# Mutating a minibinder against Universal stress protein A homolog 1

The target, Universal stress protein A homolog 1 from Coxiella burnetii: MHYKHILAAIDLSPRSQEVIDRAAEVAASNNATLDVVHVIEHSPVAYGGEFSIPINVNLEQTIESEARKALTELCHTVKVPSERQHTLSGVVKHMVIELAEKLNIDLIVVGTHGHHGLDKLLGSRANAILHVATCDVLAVWMKE

The starting binder, 84 residues long: GYRVPISAEENDRGIWWFVVLLTDEETGDRVVLAFRLKPEMVEDGLLESEDEMLRVARRLQAGDEEVAEAWKDRLAEYFLRLIR

In silico complex, binder last:
């Protein structure tokens, strides 16, 4: 038994190359498809009431455009075609799992940094994905 | 090097995972693999039954060091074949 459909969730940090390279290695050894997703997180500042507007439309469009460009460049290094590249907006764990279910993903690959305490093994982002995941997760330890 | 002990977790959707820390002996790279409990583990001979699967997972979640020691190599070997 082996994986058929792999999804790499990338935060576009300098370490993202390590994550996508590992995902590509696993995909190649499994003869699996590889999709790549980046989720743009919104951190709207809500001050209450109807007069709070947490999102600047021009800034949001610029952030999205730069994220798509960075994702395209990263995916080119591992030959992932544009139809398998996904730039989404929302809560990372929800958007990743919704996409994984839509694409019938059987392995999600993410990066992680060690943390103290109970999430020492997975880090906060990988652990958040695991809490809602329905498929296997591979967390790649990103070097400091 | 050192391997961190294995564990198991039940997530918010009621799905159980085995969690294994793997170190690549040649590169020193580390990965954490969380793989869900699934019937294929019985079919592949990793576990004898679905009942054993849940029993092992619950003991690992509880921190049972004897079960962790007994199962760490079997789980690691099984899942290394899936990713390498």
């Amino acid at each position: 038994m082996h994986y058929k459909h792999i999804l790499a969730a990338i935060d576009l940090s300098p370490r993202s190359q390590e994550v996508i390279d590992r995902a590509a290695e696993v995909a190649a050894s499994n003869n699996a498809t590889l999709d790549v997703v980046h989720v743009i997180e919104h951190s709207p500042v809500a001050y209450g009431g109807e007069f709070s507007i947490p999102i600047n439309v021009n800034l949001e469009q610029t952030i999205e455009s730069e994220a798509r460009k960075a994702l395209t460049e990263l995916c080119h290094t591992v030959k992932v075609p544009s139809e398998r590249q996904h730039t989404l907006s929302g809560v990372v764990k929800h958007m990743v799992i919704e996409l994984a279910e839509k694409l019938n993903i059987d392995l999600i690959v993410v990066g992680t940094h060690g943390h103290h305490g109970l999430d020492k093994l997975l880090g906060s982002r990988a652990n958040a994905i695991l809490h809602v995941a329905t498929c296997d997760v591979l967390a790649v330890w990103m070097k400091e | 090097g050192y391997r961190v002990p294995i564990s198991a977790e039940e997530n918010d959707r009621g799905i159980w995972w085995f969690v294994v820390l793997l170190t690549d002996e040649e590169t020193g790279d580390r990965v954490v693999l969380a793989f869900r409990l699934k019937p294929e583990m019985v079919e592949d001979g990793l576990l004898e039954s679905e009942d054993e699967m849940l029993r092992v997972a619950r003991r690992l979640q509880a921190g049972d060091e004897e079960v962790a020691e007994a199962w760490k190599d079997r789980l690691a070997e099984y899942f290394l074949r899936l990713i390498r």

The site centers on the target strand from D136 to W141, which pairs with the binder's third strand. The binder's first two strands and their connecting loop meet target L130 to C135, while its last helix rests against target M1, Y3 and V26.

All structures and binding effects here are computed predictions, not measurements. Each round mutates the best design so far, called the parent.

## Round 1: W17F + L82A

With W17F + L82A, predicted affinity rises sharply. On the binder's second strand, F17 still touches target L130 and A133 but gives up tryptophan's contact with T134 and hydrogen bond to C135. Binder A82 keeps leucine's partners. These contacts don't explain the gain, and both mutations carry forward.

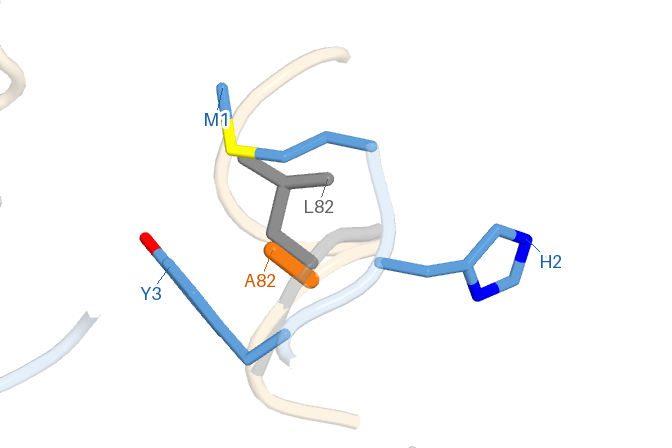
L82A near target M1 and Y3, with the old side chain gray, the new one orange and target residues blue. Here and below, any dashes link polar atoms that lie close in one sampled model; the text follows the consensus of the predictions, so the two can differ.

## Round 2: P5R + L21Q + A82L + I83V

Carrying P5R + L21Q + A82L + I83V, the binder improves in modelled binding and becomes the parent. Its R5 now reaches target L121, and its Q21 adds a hydrogen bond to that residue's backbone, which leucine's side chain cannot make. In the last helix, L82 returns and V83 keeps target V26 but loses L138. The extra hold on L121 may help, though no mutation is isolated.

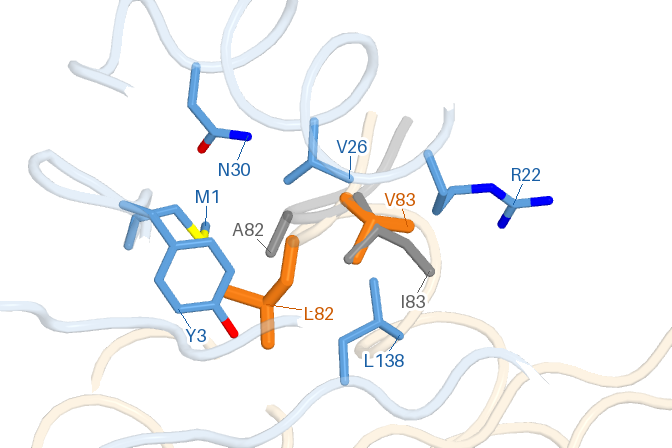
A82L and I83V near target Y3, V26, N30 and L138.

## Round 3: V31E + K38S

For V31E + K38S, the computed consequence for binding is negligible. Binder V31, on the third strand, only grazes the target, whereas glutamate forms a salt bridge with target R22. Binder position 38 makes little contact either way. The parent stays.

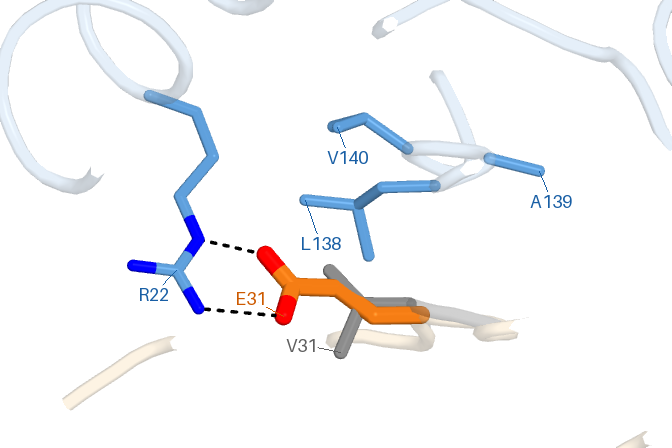
V31E beside target R22 and L138.

## Round 4: S7A + V31E

Applied to the parent, S7A + V31E is predicted to be binding-neutral and is dropped. Binder E31 again pairs with target R22, while A7 largely lets go of target L121.

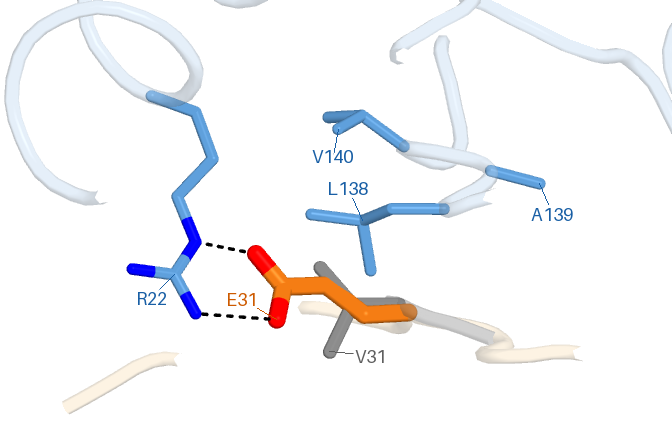
V31E with target R22 and L138 to V140.

## Round 5: Q21W + A34W

With Q21W + A34W, expected affinity falls, so the parent stays. Binder W21 loses the hydrogen bond to target L121. On the third strand, W34 keeps its backbone pairing and spreads across target L122, L130 and V137, but binder F17 comes off L130. Crowding is a plausible cause, though either tryptophan could be responsible.

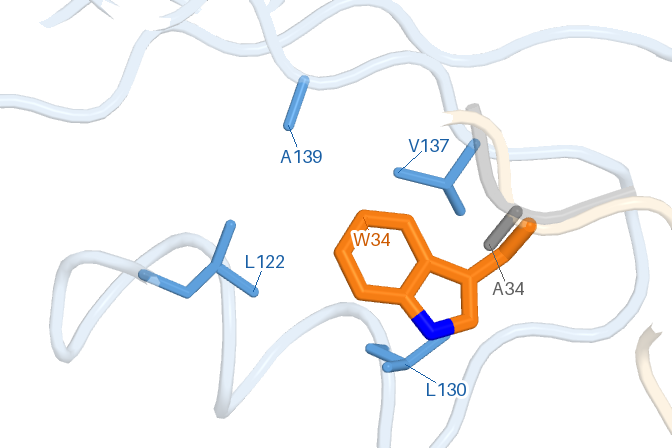
A34W among target L122, L130 and V137.

## Round 6: F17R + V31E

Carrying F17R + V31E, the binder is essentially unchanged in predicted binding. Its R17 still lies against target L130 and adds hydrogen bonds to the backbone of L130, A133 and C135. Binder E31 bridges to target R22, but binder R5 and S7 leave target L121. Neither mutation is kept.

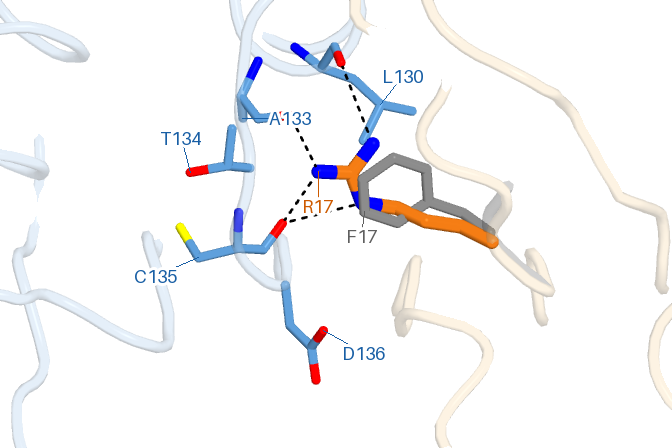
F17R near target L130, A133 and C135.

## Round 7: N11T + D12N

N11T + D12N makes no real difference to modelled binding and is set aside. Binder T11 trades asparagine's hydrogen bonds to the backbone of target L130 and A133 for packing against L130. In the adjoining loop, binder N12 retains a backbone hydrogen bond to target H131.

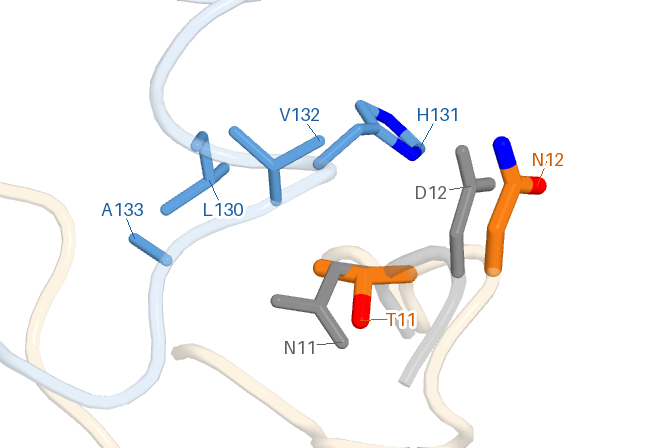
N11T and D12N along target L130 to A133.

## Round 8: V31E + F35M

Applied to the parent, V31E + F35M slightly favors predicted binding, and both carry forward. Binder E31 pairs with target R22 and touches L138. Binder M35 makes less contact with target D136 than phenylalanine does, and binder K38 regains a salt bridge to D136. Since earlier pairs containing V31E are neutral, methionine or the combination may matter.

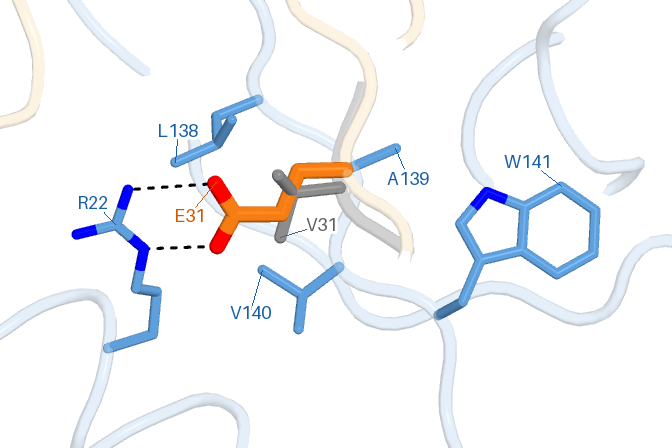
V31E facing target R22 and L138 to W141.

## Round 9: R5D + Q21T + K38R + V42I

With R5D + Q21T + K38R + V42I, computed affinity stays about where it is, and the parent stands. Binder D5 and T21 mostly release target L121. Binder R38 keeps the salt bridge to target D136 and adds contact with M1, perhaps compensating. Binder position 42 has no lasting contact before or after.

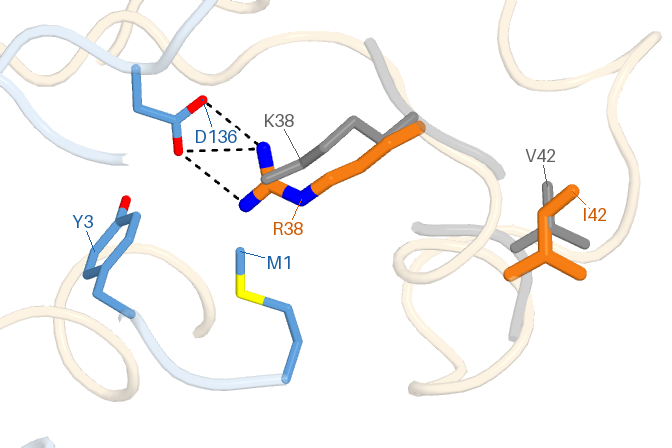
K38R and V42I, with target M1, Y3 and D136.

## Round 10: I6F + D29Q

Carrying I6F + D29Q, the binder is expected to bind much like the parent, which stays. Its position 6 only brushes target L121 either way. Its uncharged Q29 loses the salt bridge to target K143, suggesting that this pair is dispensable.

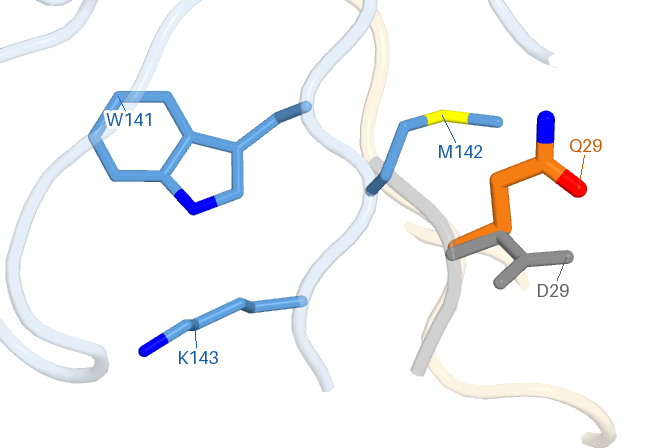
D29Q near target W141 to K143.

## Round 11: E9Y + Q21L + R30E + L33V

For E9Y + Q21L + R30E + L33V, the prediction is no appreciable change, and none is kept. Binder Y9 engages target L130 and H131, while binder L21 shifts from target L121 to H115 and L118. On the third strand, E30 adds a hydrogen bond to target H115, and the shorter V33 nearly loses target L138.

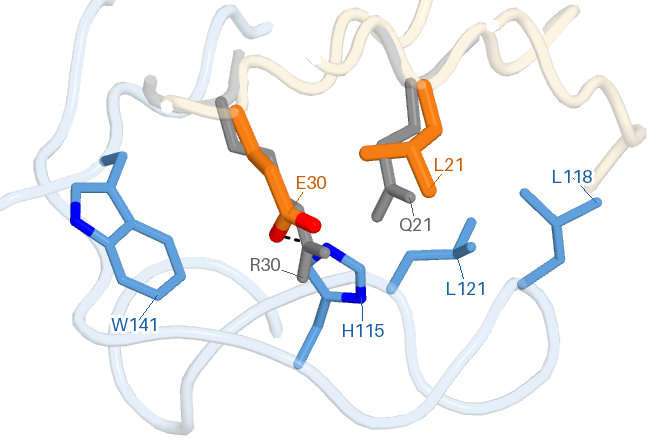
R30E and Q21L among target H115, L118, L121 and W141.

## Round 12: S7V + R13T

Applied to the parent, S7V + R13T is modelled as binding-neutral and is dropped. Binder V7 still touches target L121. Binder T13 gives up arginine's salt bridge to target E101 and its contacts with V132 and T134. The contacts don't explain why that costs so little.

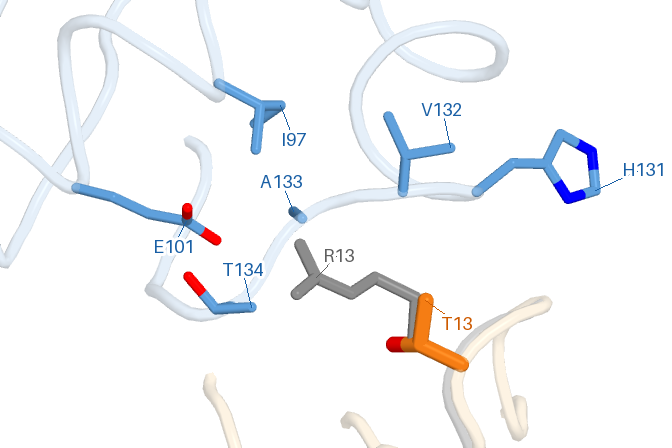
R13T near target E101, V132 and T134.

## Round 13: I15S + R30Y

With I15S + R30Y, predicted affinity holds roughly steady, and the parent remains. The binder's small S15 loses target T134. Its Y30 adds contact with target T112 and preserves the backbone pairing with W141.

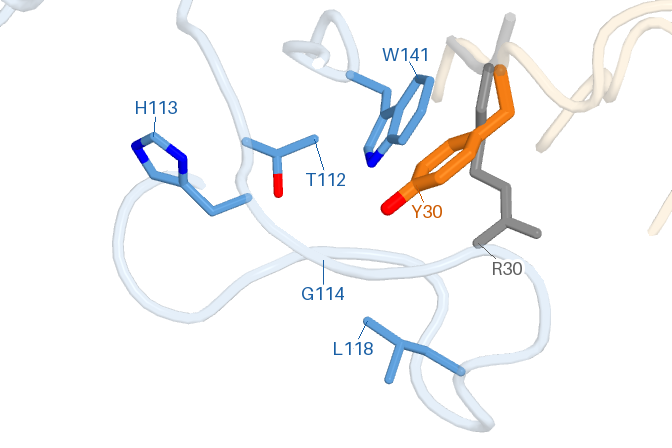
R30Y near target T112 and W141.

## Round 14: R30D + E31V

Carrying R30D + E31V, the binder is about unchanged in computed binding, so neither is adopted. Its D30 still pairs with target W141 despite the charge reversal, as suits a backbone interaction. Its V31 keeps target L138 but loses R22, another hint that this salt bridge contributes little.

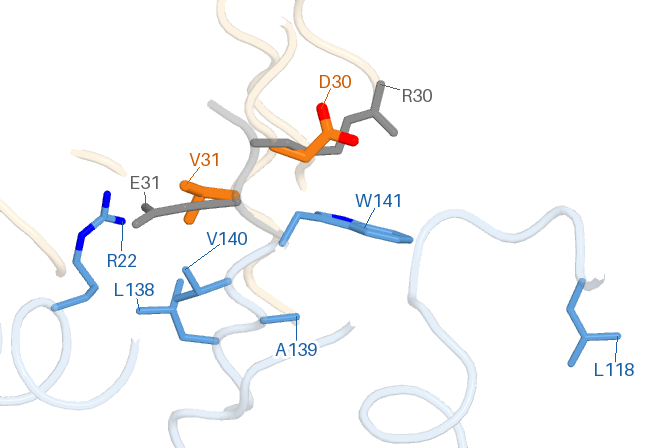
E31V and R30D beside target R22, L138 and W141.

## Round 15: V32A + V83I

V32A + V83I has little predicted consequence for complex formation, and the parent stays. Binder A32 swaps contact with target L121 for W141, keeping L122 and the backbone pairing with A139. Binder I83, like valine, rests on target V26.

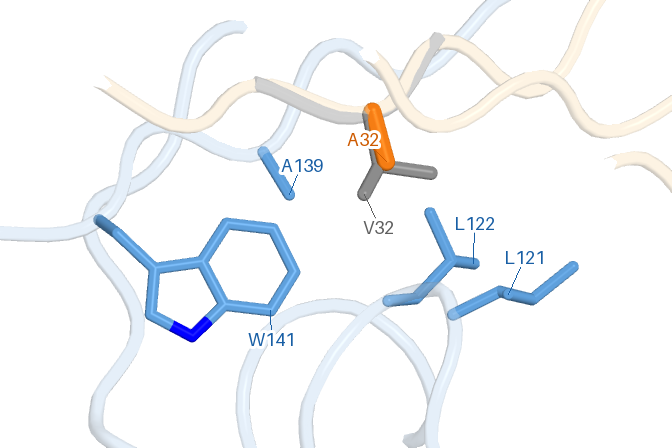
V32A among target L121, L122, A139 and W141.

## Round 16: Q21E + R30E + K38R + D51E

Applied to the parent, Q21E + R30E + K38R + D51E is expected to be binding-neutral and is not kept. Binder E21 and E30 both hydrogen-bond to target H116, with E21 giving up glutamine's bond to target L121. Binder R38 preserves the charge pair with target D136, and binder position 51 stays off the interface.

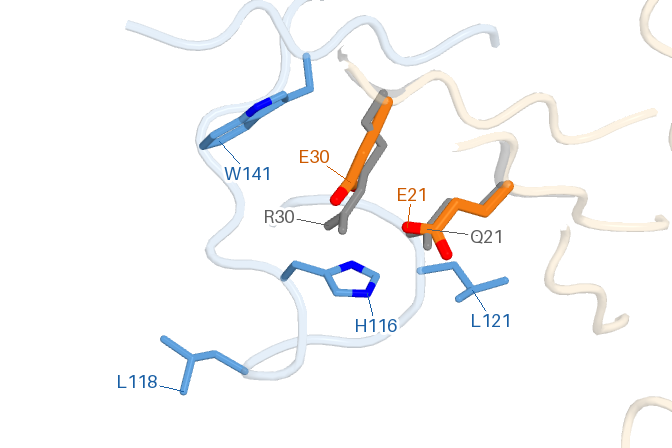
R30E and Q21E near target H116, L121 and W141.

## Round 17: N11I + F17M + V32I + D44Q

With N11I + F17M + V32I + D44Q, modelled affinity falls, and the parent stands. Binder I11 cannot make asparagine's hydrogen bonds, its neighbor D12 detaches from target H131, and binder M17 loses target A133. Binder I32 trades target L121 for G117, and binder Q44 reaches target M1. Loosening around target L130 to A133 may explain the drop, but no single mutation can be blamed.

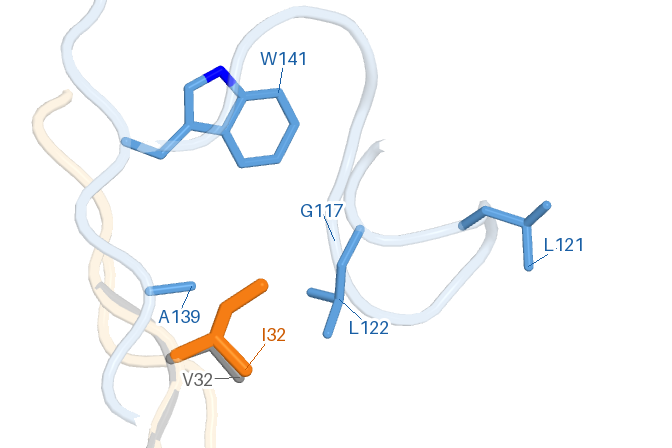
V32I near target G117, L121 and L122.

## What this target wants

The best design comes from round 8. It carries P5R + W17F + L21Q + V31E + F35M + I83V and is predicted to bind far better than the start.

Its sequence: GYRVRISAEENDRGIWFFVVQLTDEETGDREVLAMRLKPEMVEDGLLESEDEMLRVARRLQAGDEEVAEAWKDRLAEYFLRLVR

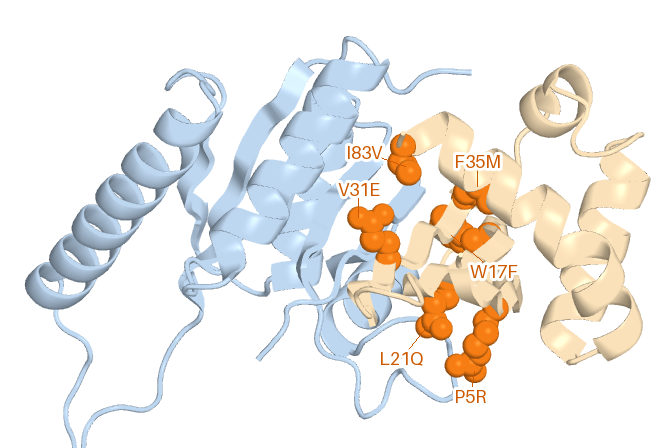
The final complex, with the target pale blue, the binder pale orange and side chains that differ from the start as orange spheres.

The predictions favor a binder strand whose positions 30, 32 and 34 pair with the backbone of target W141, A139 and V137. Position 30 accepts either charge or an aromatic ring, 32 takes valine or alanine, and 34 is alanine in every favored design.

Beside that strand, they favor phenylalanine at binder 17 against target L130, though arginine is tolerated, and a polar 11 and 12 holding target H131. Binder R5 and Q21 on target L121, and aliphatic 82 and 83 on target Y3 and V26, help as a group, although several can be replaced. Salt bridges to target R22, E101 and K143 appear optional.

The combinations to avoid, on these predictions, are tryptophans at both binder 21 and 34, and changes that loosen binder 11, 12 and 17 together from target L130 to A133.